# Nanobody design against a Caldisphaera UPF0033 domain-containing protein

Target, a UPF0033 domain-containing protein from Caldisphaera: MSAQQYDYRGKECPEGYVLVTRLLSKLNPGETIEVIMDSWRCATMIAYEFAKVASIEMKVDKLNQKDIKFVFKKKVQ

Starting nanobody binder, numbered sequentially along the chain: DVQLVESGGGLVQPGGSLRLSCAASGFTFSLRSMGWFRQAPGKEREFIGGITLSGSLSYYAVSVKGRFTISRDNSKNTLYLQMNSLRPEDTAVYYCAASKLFVLDKEEDADYWGQGTLVTVSS

Predicted starting complex, target first:
Amino acid sequence: MSAQQYDYRGKECPEGYVLVTRLLSKLNPGETIEVIMDSWRCATMIAYEFAKVASIEMKVDKLNQKDIKFVFKKKVQ
Amino acid sequence: DVQLVESGGGLVQPGGSLRLSCAASGFTFSLRSMGWFRQAPGKEREFIGGITLSGSLSYYAVSVKGRFTISRDNSKNTLYLQMNSLRPEDTAVYYCAASKLFVLDKEEDADYWGQGTLVTVSS
């Protein structure tokens, strides 16, 4: 099965941040998840917080004019 | 070795303000999620609020939202709790906590604790 996707459209920060970071805290090494958001402000804060977190790989894609997709992967080590 | 040391507790009148500090050592402060908890006499320890790794965003329990503000200064390895509009029900021992997880909002997720600082709100 491919990466599990979580739809957090409609979530603003801080709620959105807590939800995403709870998912990231539960990732096993090598595991990938996808998160959909439509709050650009909250997505930017999440990206800022994780840009230099070495244990998490993060890719950000714009799906359309509103929606943003994160792809997060926990590194094996 | 990891240490968290709270300070700033004391006696304050209802409606007053108090600022707590938590000095941290023994770990990379900027890479730890941090939070504040409190324990009133006869009650379980409860979550008050937490803060992001950089300090850009904080989040709060409903009971303190709007009255308490959490901040951190990663250059000084210090976490702060500003408490305003204090009420007698805010009387408790206040604890600083840190987690190896990316978010801290439950007691069970805290890996490191301070010894606590007492805040008494009484007329």

Every structure and binding outcome in this document came from computation rather than from experiment.

## 1. Aspartate 105 to tryptophan

Changing the binder's aspartate 105 to tryptophan, in CDR3, was predicted to be damaging compared with the starting design, which served as the reference. Asp105 had formed a salt bridge with target Arg22, whereas the tryptophan rested against target Val18. The new hydrophobic contact apparently did not make up for the lost charge pair, and the change was dropped.

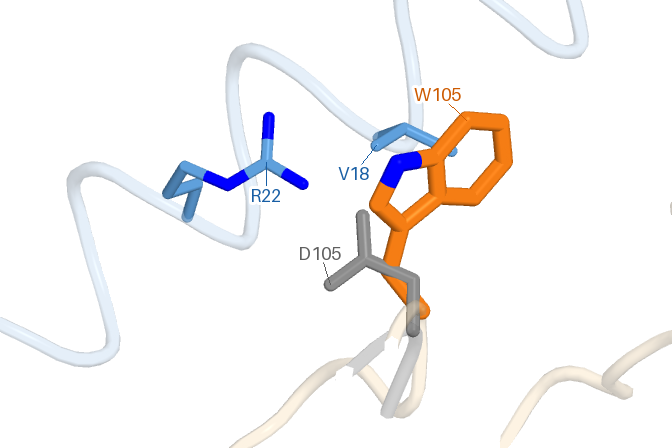
Aspartate 105 to tryptophan, with the old side chain in gray, the new one in orange, and target Val18 and Arg22 in blue. Only one of the repeated predictions is pictured each time, with dashes for its possible hydrogen bonds; only those that persist from model to model count as bonds in the text.

## 2. Serine 58 to proline

The change of serine 58 to proline, in CDR2, was predicted to be tolerated. Both residues only grazed target Pro14, so there was little contact to gain or lose. Proline restricts the backbone, but this part of the loop seemed to accept that. With no clear gain, the reference kept its serine.

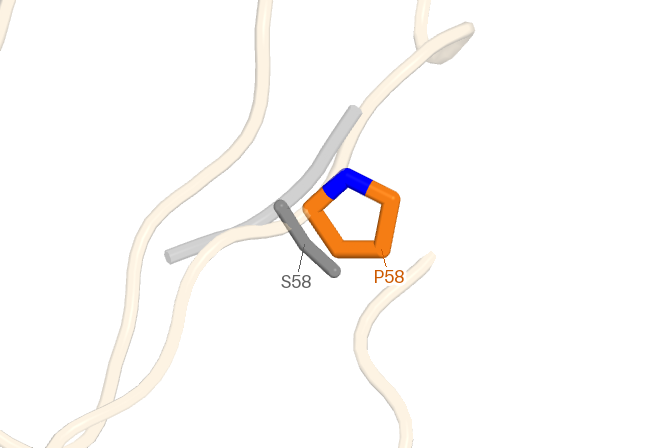
Serine 58 to proline, with no target residue near enough to be drawn.

## 3. Tyrosine 59 to leucine

Predicted affinity decreased when CDR2 tyrosine 59 was changed to leucine. The tyrosine had lain against target Pro14 and Val18, nonpolar side chains that suit the broad face of an aromatic ring. The candidate could not be placed reliably on the target, so loss of that ring packing was only a plausible explanation. Tyr59 stayed.

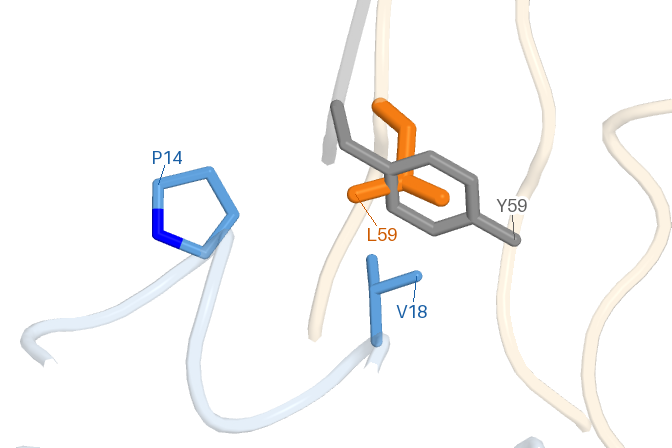
Tyrosine 59 to leucine, shown with target Pro14 and Val18.

## 4. Glycine 55 to alanine

With glycine 55 changed to alanine in CDR2, the modelled interaction got weaker. Gly55 had made only marginal contact with target Glu49, and the alanine had no consistent partner, so the contacts explained little. Glycine can adopt backbone angles that are unfavorable for other residues, and the loop may have depended on this. The change was not kept.

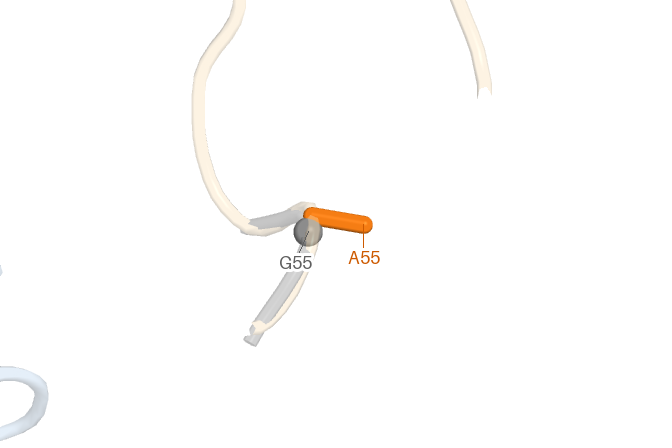
Glycine 55 to alanine, with no target residue within drawing range.

## 5. Phenylalanine 102 to isoleucine

In CDR3, changing phenylalanine 102 to isoleucine was predicted to be severely damaging. Phe102 had nestled among target Thr21, Leu24, Ser25, Phe50, Val53 and Ile56, and had a backbone hydrogen bond with Ser25. The candidate gave no dependable bound structure. A smaller, branched side chain probably could not fill this largely hydrophobic site as the flat ring had, and the reference was unchanged.

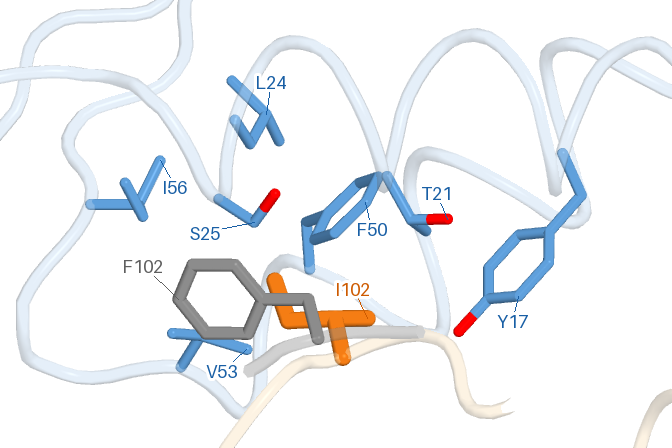
Phenylalanine 102 to isoleucine, among target Tyr17, Thr21, Leu24, Ser25, Phe50, Val53 and Ile56.

## 6. Tyrosine 59 to valine

This candidate changed CDR2 tyrosine 59 to valine, and predicted affinity decreased. As with leucine, its position on the target was too uncertain to show what replaced the ring's contacts with target Pro14 and Val18. The two results suggested that hydrophobicity alone was not enough here, and that reach and shape also mattered. The tyrosine was retained.

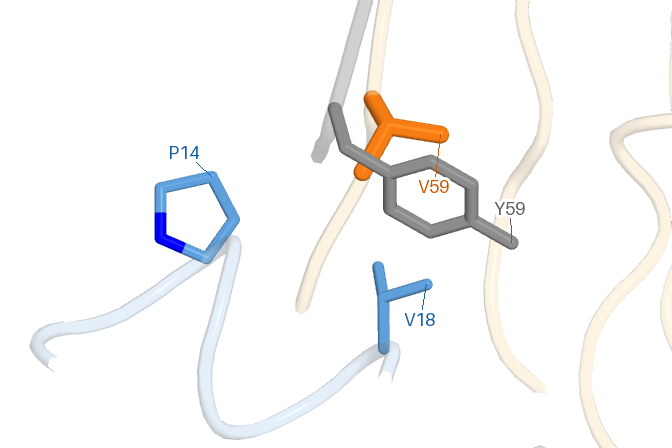
Tyrosine 59 to valine, beside target Pro14 and Val18.

## 7. Serine 56 to histidine

Changing serine 56 to histidine in CDR2 left predicted affinity about the same. The serine had formed a hydrogen bond with target Glu49. The larger histidine instead leaned on target Tyr48 and formed a hydrogen bond with it. One set of contacts appeared to offset the other, and the reference kept Ser56.

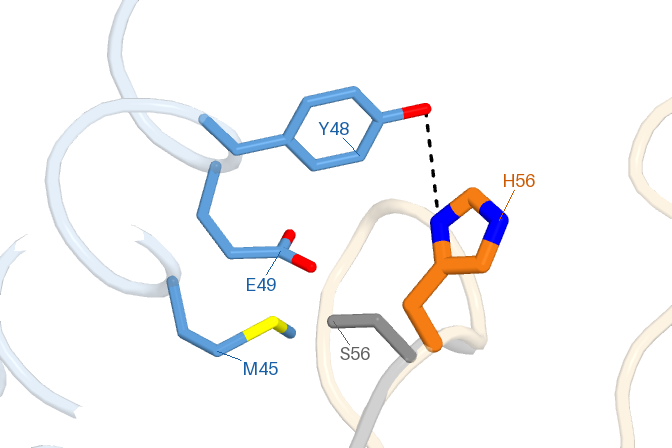
Serine 56 to histidine, with target Met45, Tyr48 and Glu49.

## 8. Leucine 53 to arginine

The modelled interaction got much weaker when CDR2 leucine 53 was changed to arginine. Leu53 had engaged target Glu49 through a backbone hydrogen bond. A positive side chain near a glutamate might be expected to form a salt bridge, but no reliable binding arrangement emerged. The contacts therefore left the loss unexplained, and the change was discarded.

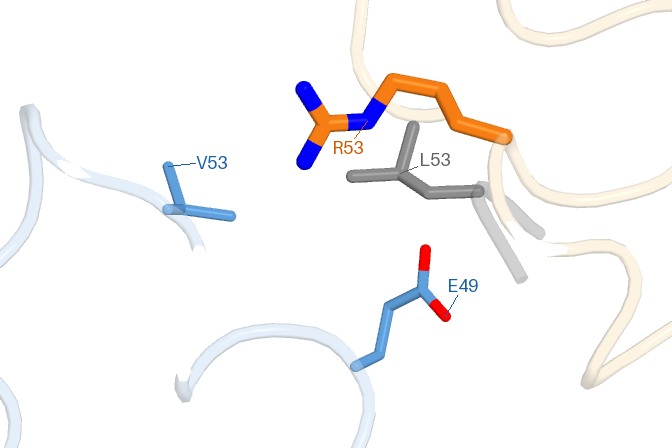
Leucine 53 to arginine, near target Glu49 and Val53.

## 9. Leucine 53 to lysine

At the same binder position, changing leucine 53 to lysine was predicted to be strongly damaging. The bound structure was again uncertain, leaving the fate of the backbone bond to target Glu49 unknown. Lysine and arginine are both long, flexible and charged, and may have fitted this part of the loop less well than the compact, nonpolar leucine. Leu53 remained.

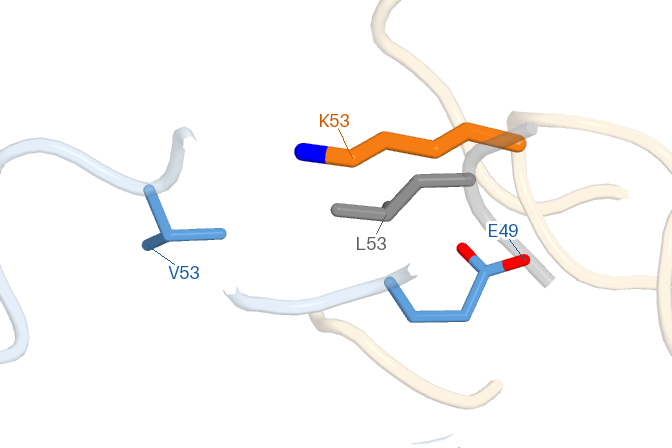
Leucine 53 to lysine, shown with target Glu49 and Val53.

## 10. Threonine 52 to serine

When CDR2 threonine 52 was changed to serine, predicted affinity increased greatly. Like the threonine, the serine sat against target Tyr17 and Glu49 and formed a hydrogen bond with Glu49. The difference appeared nearby, where binder Tyr59 gained contact with target Tyr17.

Serine keeps threonine's hydroxyl but lacks its methyl group. Removing that bulk may have let CDR2 settle more closely around Tyr17 without giving up the polar bond. This candidate became the reference, and Ser52 was carried forward.

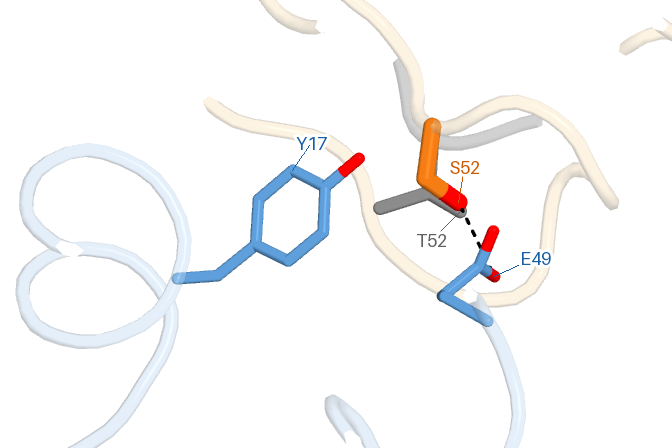
Threonine 52 to serine, with target Tyr17 and Glu49.

## 11. Leucine 57 to isoleucine

Changing CDR2 leucine 57 to isoleucine was predicted to be tolerated. In the new reference, the leucine touched target Cys13, Tyr17 and Met45. The isoleucine kept Tyr17 and Met45 and exchanged Cys13 for Pro14. This mostly nonpolar patch seemed to accept either shape of an equally sized hydrophobic side chain, and Leu57 was left in place.

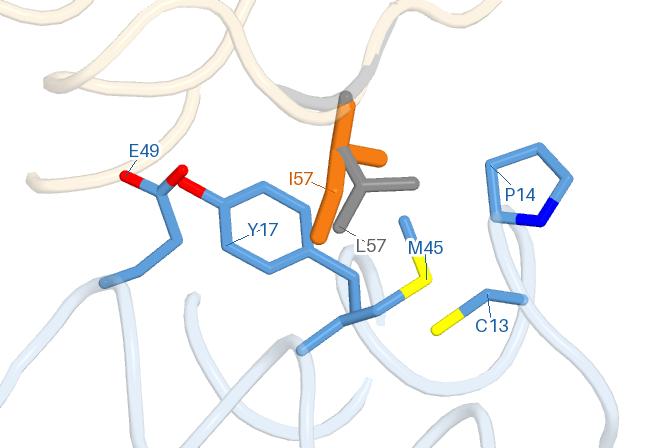
Leucine 57 to isoleucine, among target Cys13, Pro14, Tyr17, Met45 and Glu49.

## 12. Leucine 53 to proline

This candidate changed CDR2 leucine 53 to proline, and predicted affinity decreased sharply. The backbone hydrogen bond to target Glu49 disappeared, and the proline merely brushed target Tyr17 and Glu49. Proline has no amide hydrogen to donate, which probably contributed. Arginine and lysine do have one and also fared badly, so the leucine side chain itself may have mattered too. The change was dropped.

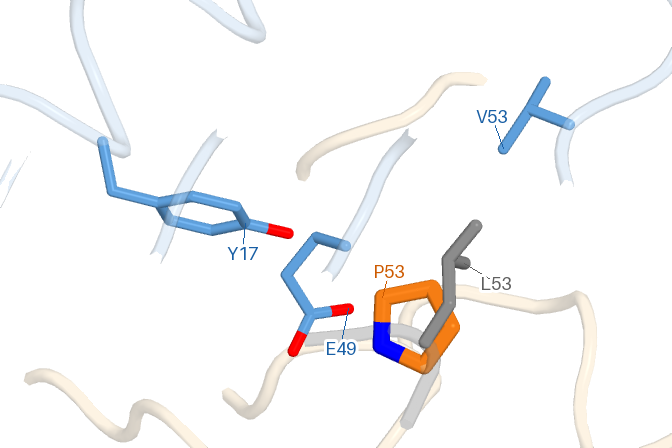
Leucine 53 to proline, beside target Tyr17, Glu49 and Val53.

## 13. Serine 56 to glycine

The modelled interaction was about as strong after CDR2 serine 56 was changed to glycine. In the reference, the serine lay against target Tyr48 and formed a hydrogen bond with target Glu49, while the glycine made only faint contact with Glu49. As with histidine, the bond seemed dispensable, perhaps because binder residues 52 to 54 also held that glutamate. The reference did not change.

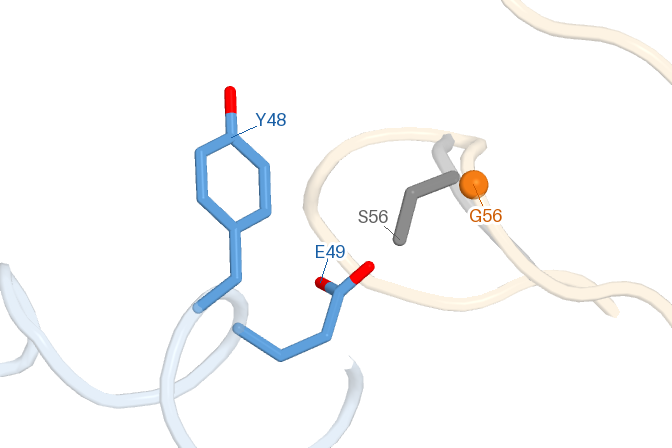
Serine 56 to glycine, with target Tyr48 and Glu49.

## 14. Serine 33 to valine

In CDR1, changing serine 33 to valine was predicted to be advantageous. The serine had no persistent contact with the target, and the valine only just reached target Tyr17. Elsewhere, binder Phe102 lost its packing against target Ser25.

These small shifts did not explain the gain. Valine may have added nonpolar surface near Tyr17 or supported the neighboring binder loops. The candidate, carrying both Val33 and Ser52, became the reference.

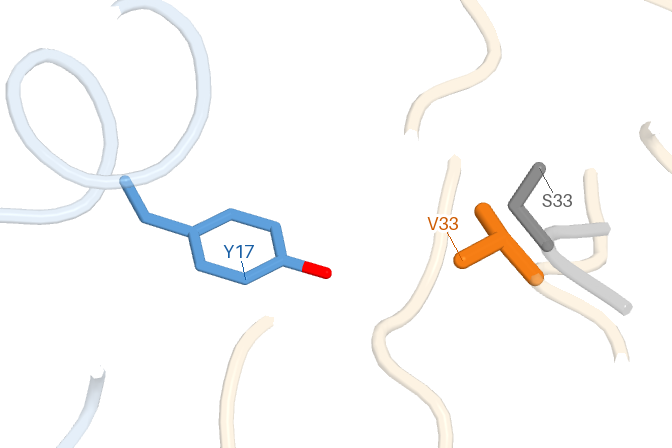
Serine 33 to valine, shown with target Tyr17.

## 15. Tyrosine 59 to tryptophan

With CDR2 tyrosine 59 changed to tryptophan, the modelled interaction got far weaker. Both rings contacted target Pro14, Tyr17 and Val18. In CDR3, however, binder Asp109 lost the salt bridge it had made with target Arg22 in the reference. Binder Lys106 was also no longer near Arg22, which on its own should have eased repulsion. The larger ring may have shifted how the nanobody sat on the target, and Tyr59 was kept.

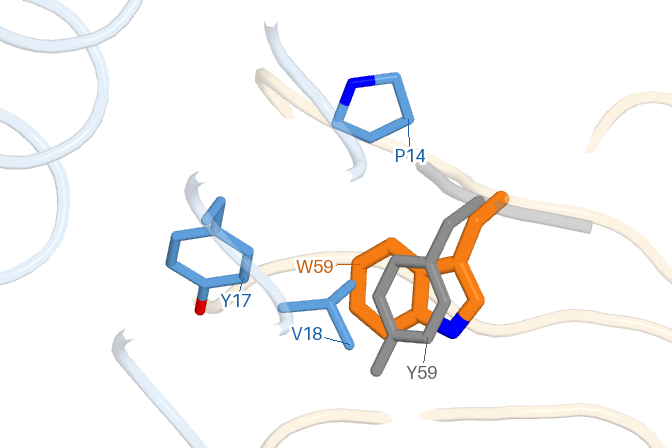
Tyrosine 59 to tryptophan, beside target Pro14, Tyr17 and Val18.

## 16. Serine 52 to phenylalanine

Changing CDR2 serine 52 to phenylalanine was predicted to be highly damaging. The ring kept contact with target Tyr17 and reached target Thr21, but gave up the serine's packing and hydrogen bond with target Glu49. Binder Ser54 lost contact with target Tyr48, as did binder Tyr59 with target Tyr17, although binder Phe102 regained its packing against target Ser25.

Taken with the threonine comparison, this suggested a tight site that suited a hydroxyl with as little bulk as possible. The reference kept Ser52.

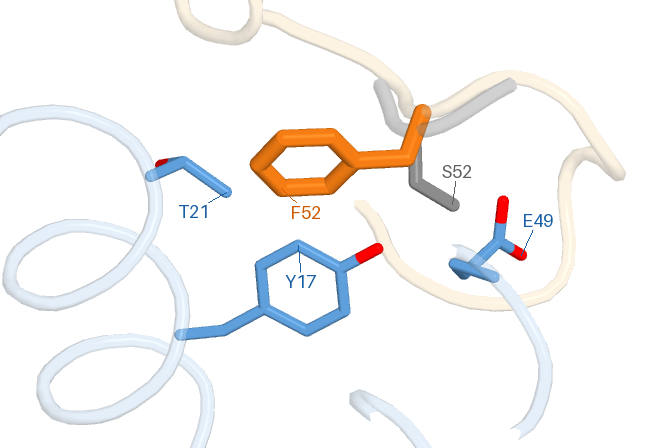
Serine 52 to phenylalanine, with target Tyr17, Thr21 and Glu49.

## Final design

The best design overall was candidate 14, which combined threonine 52 to serine with serine 33 to valine. Its predicted affinity was far higher than that of the starting nanobody, and its interface was modelled with confidence.

Final sequence: DVQLVESGGGLVQPGGSLRLSCAASGFTFSLRVMGWFRQAPGKEREFIGGISLSGSLSYYAVSVKGRFTISRDNSKNTLYLQMNSLRPEDTAVYYCAASKLFVLDKEEDADYWGQGTLVTVSS

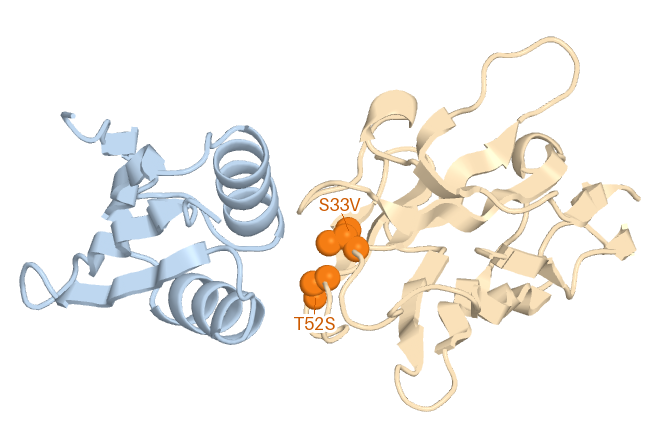
The whole final complex, with the target in pale blue, the binder in pale orange, and the changed side chains, Val33 and Ser52, as orange spheres.

## What the predictions favored

In CDR2, the predictions favored a compact loop gathered around target Glu49, which formed hydrogen bonds with binder Ser52, Ser54, Ser56 and the backbone at positions 53 and 54. Position 52 did best with a small hydroxyl side chain. Leucine at 53 and glycine at 55 outperformed the replacements tried, while position 56 could give up its hydrogen bond at little predicted cost.

Two aromatic binder residues covered nonpolar parts of the target. Phe102 occupied the site formed by target Leu24, Phe50, Val53 and Ile56, where isoleucine was a very poor substitute. Tyr59 covered target Pro14, Tyr17 and Val18, and was preferred to both smaller aliphatic residues and the larger tryptophan. Also near Tyr17, binder position 33 favored valine over serine, and position 57 accepted leucine or isoleucine.

Target Arg22 paired with binder Asp105 and Asp109, and predicted affinity decreased in both candidates that lost one of these salt bridges. The predictions thus favored keeping acidic residues opposite Arg22, phenylalanine at 102 and tyrosine at 59, while avoiding bulk at 52, alanine at 55, and a positive charge or proline at 53.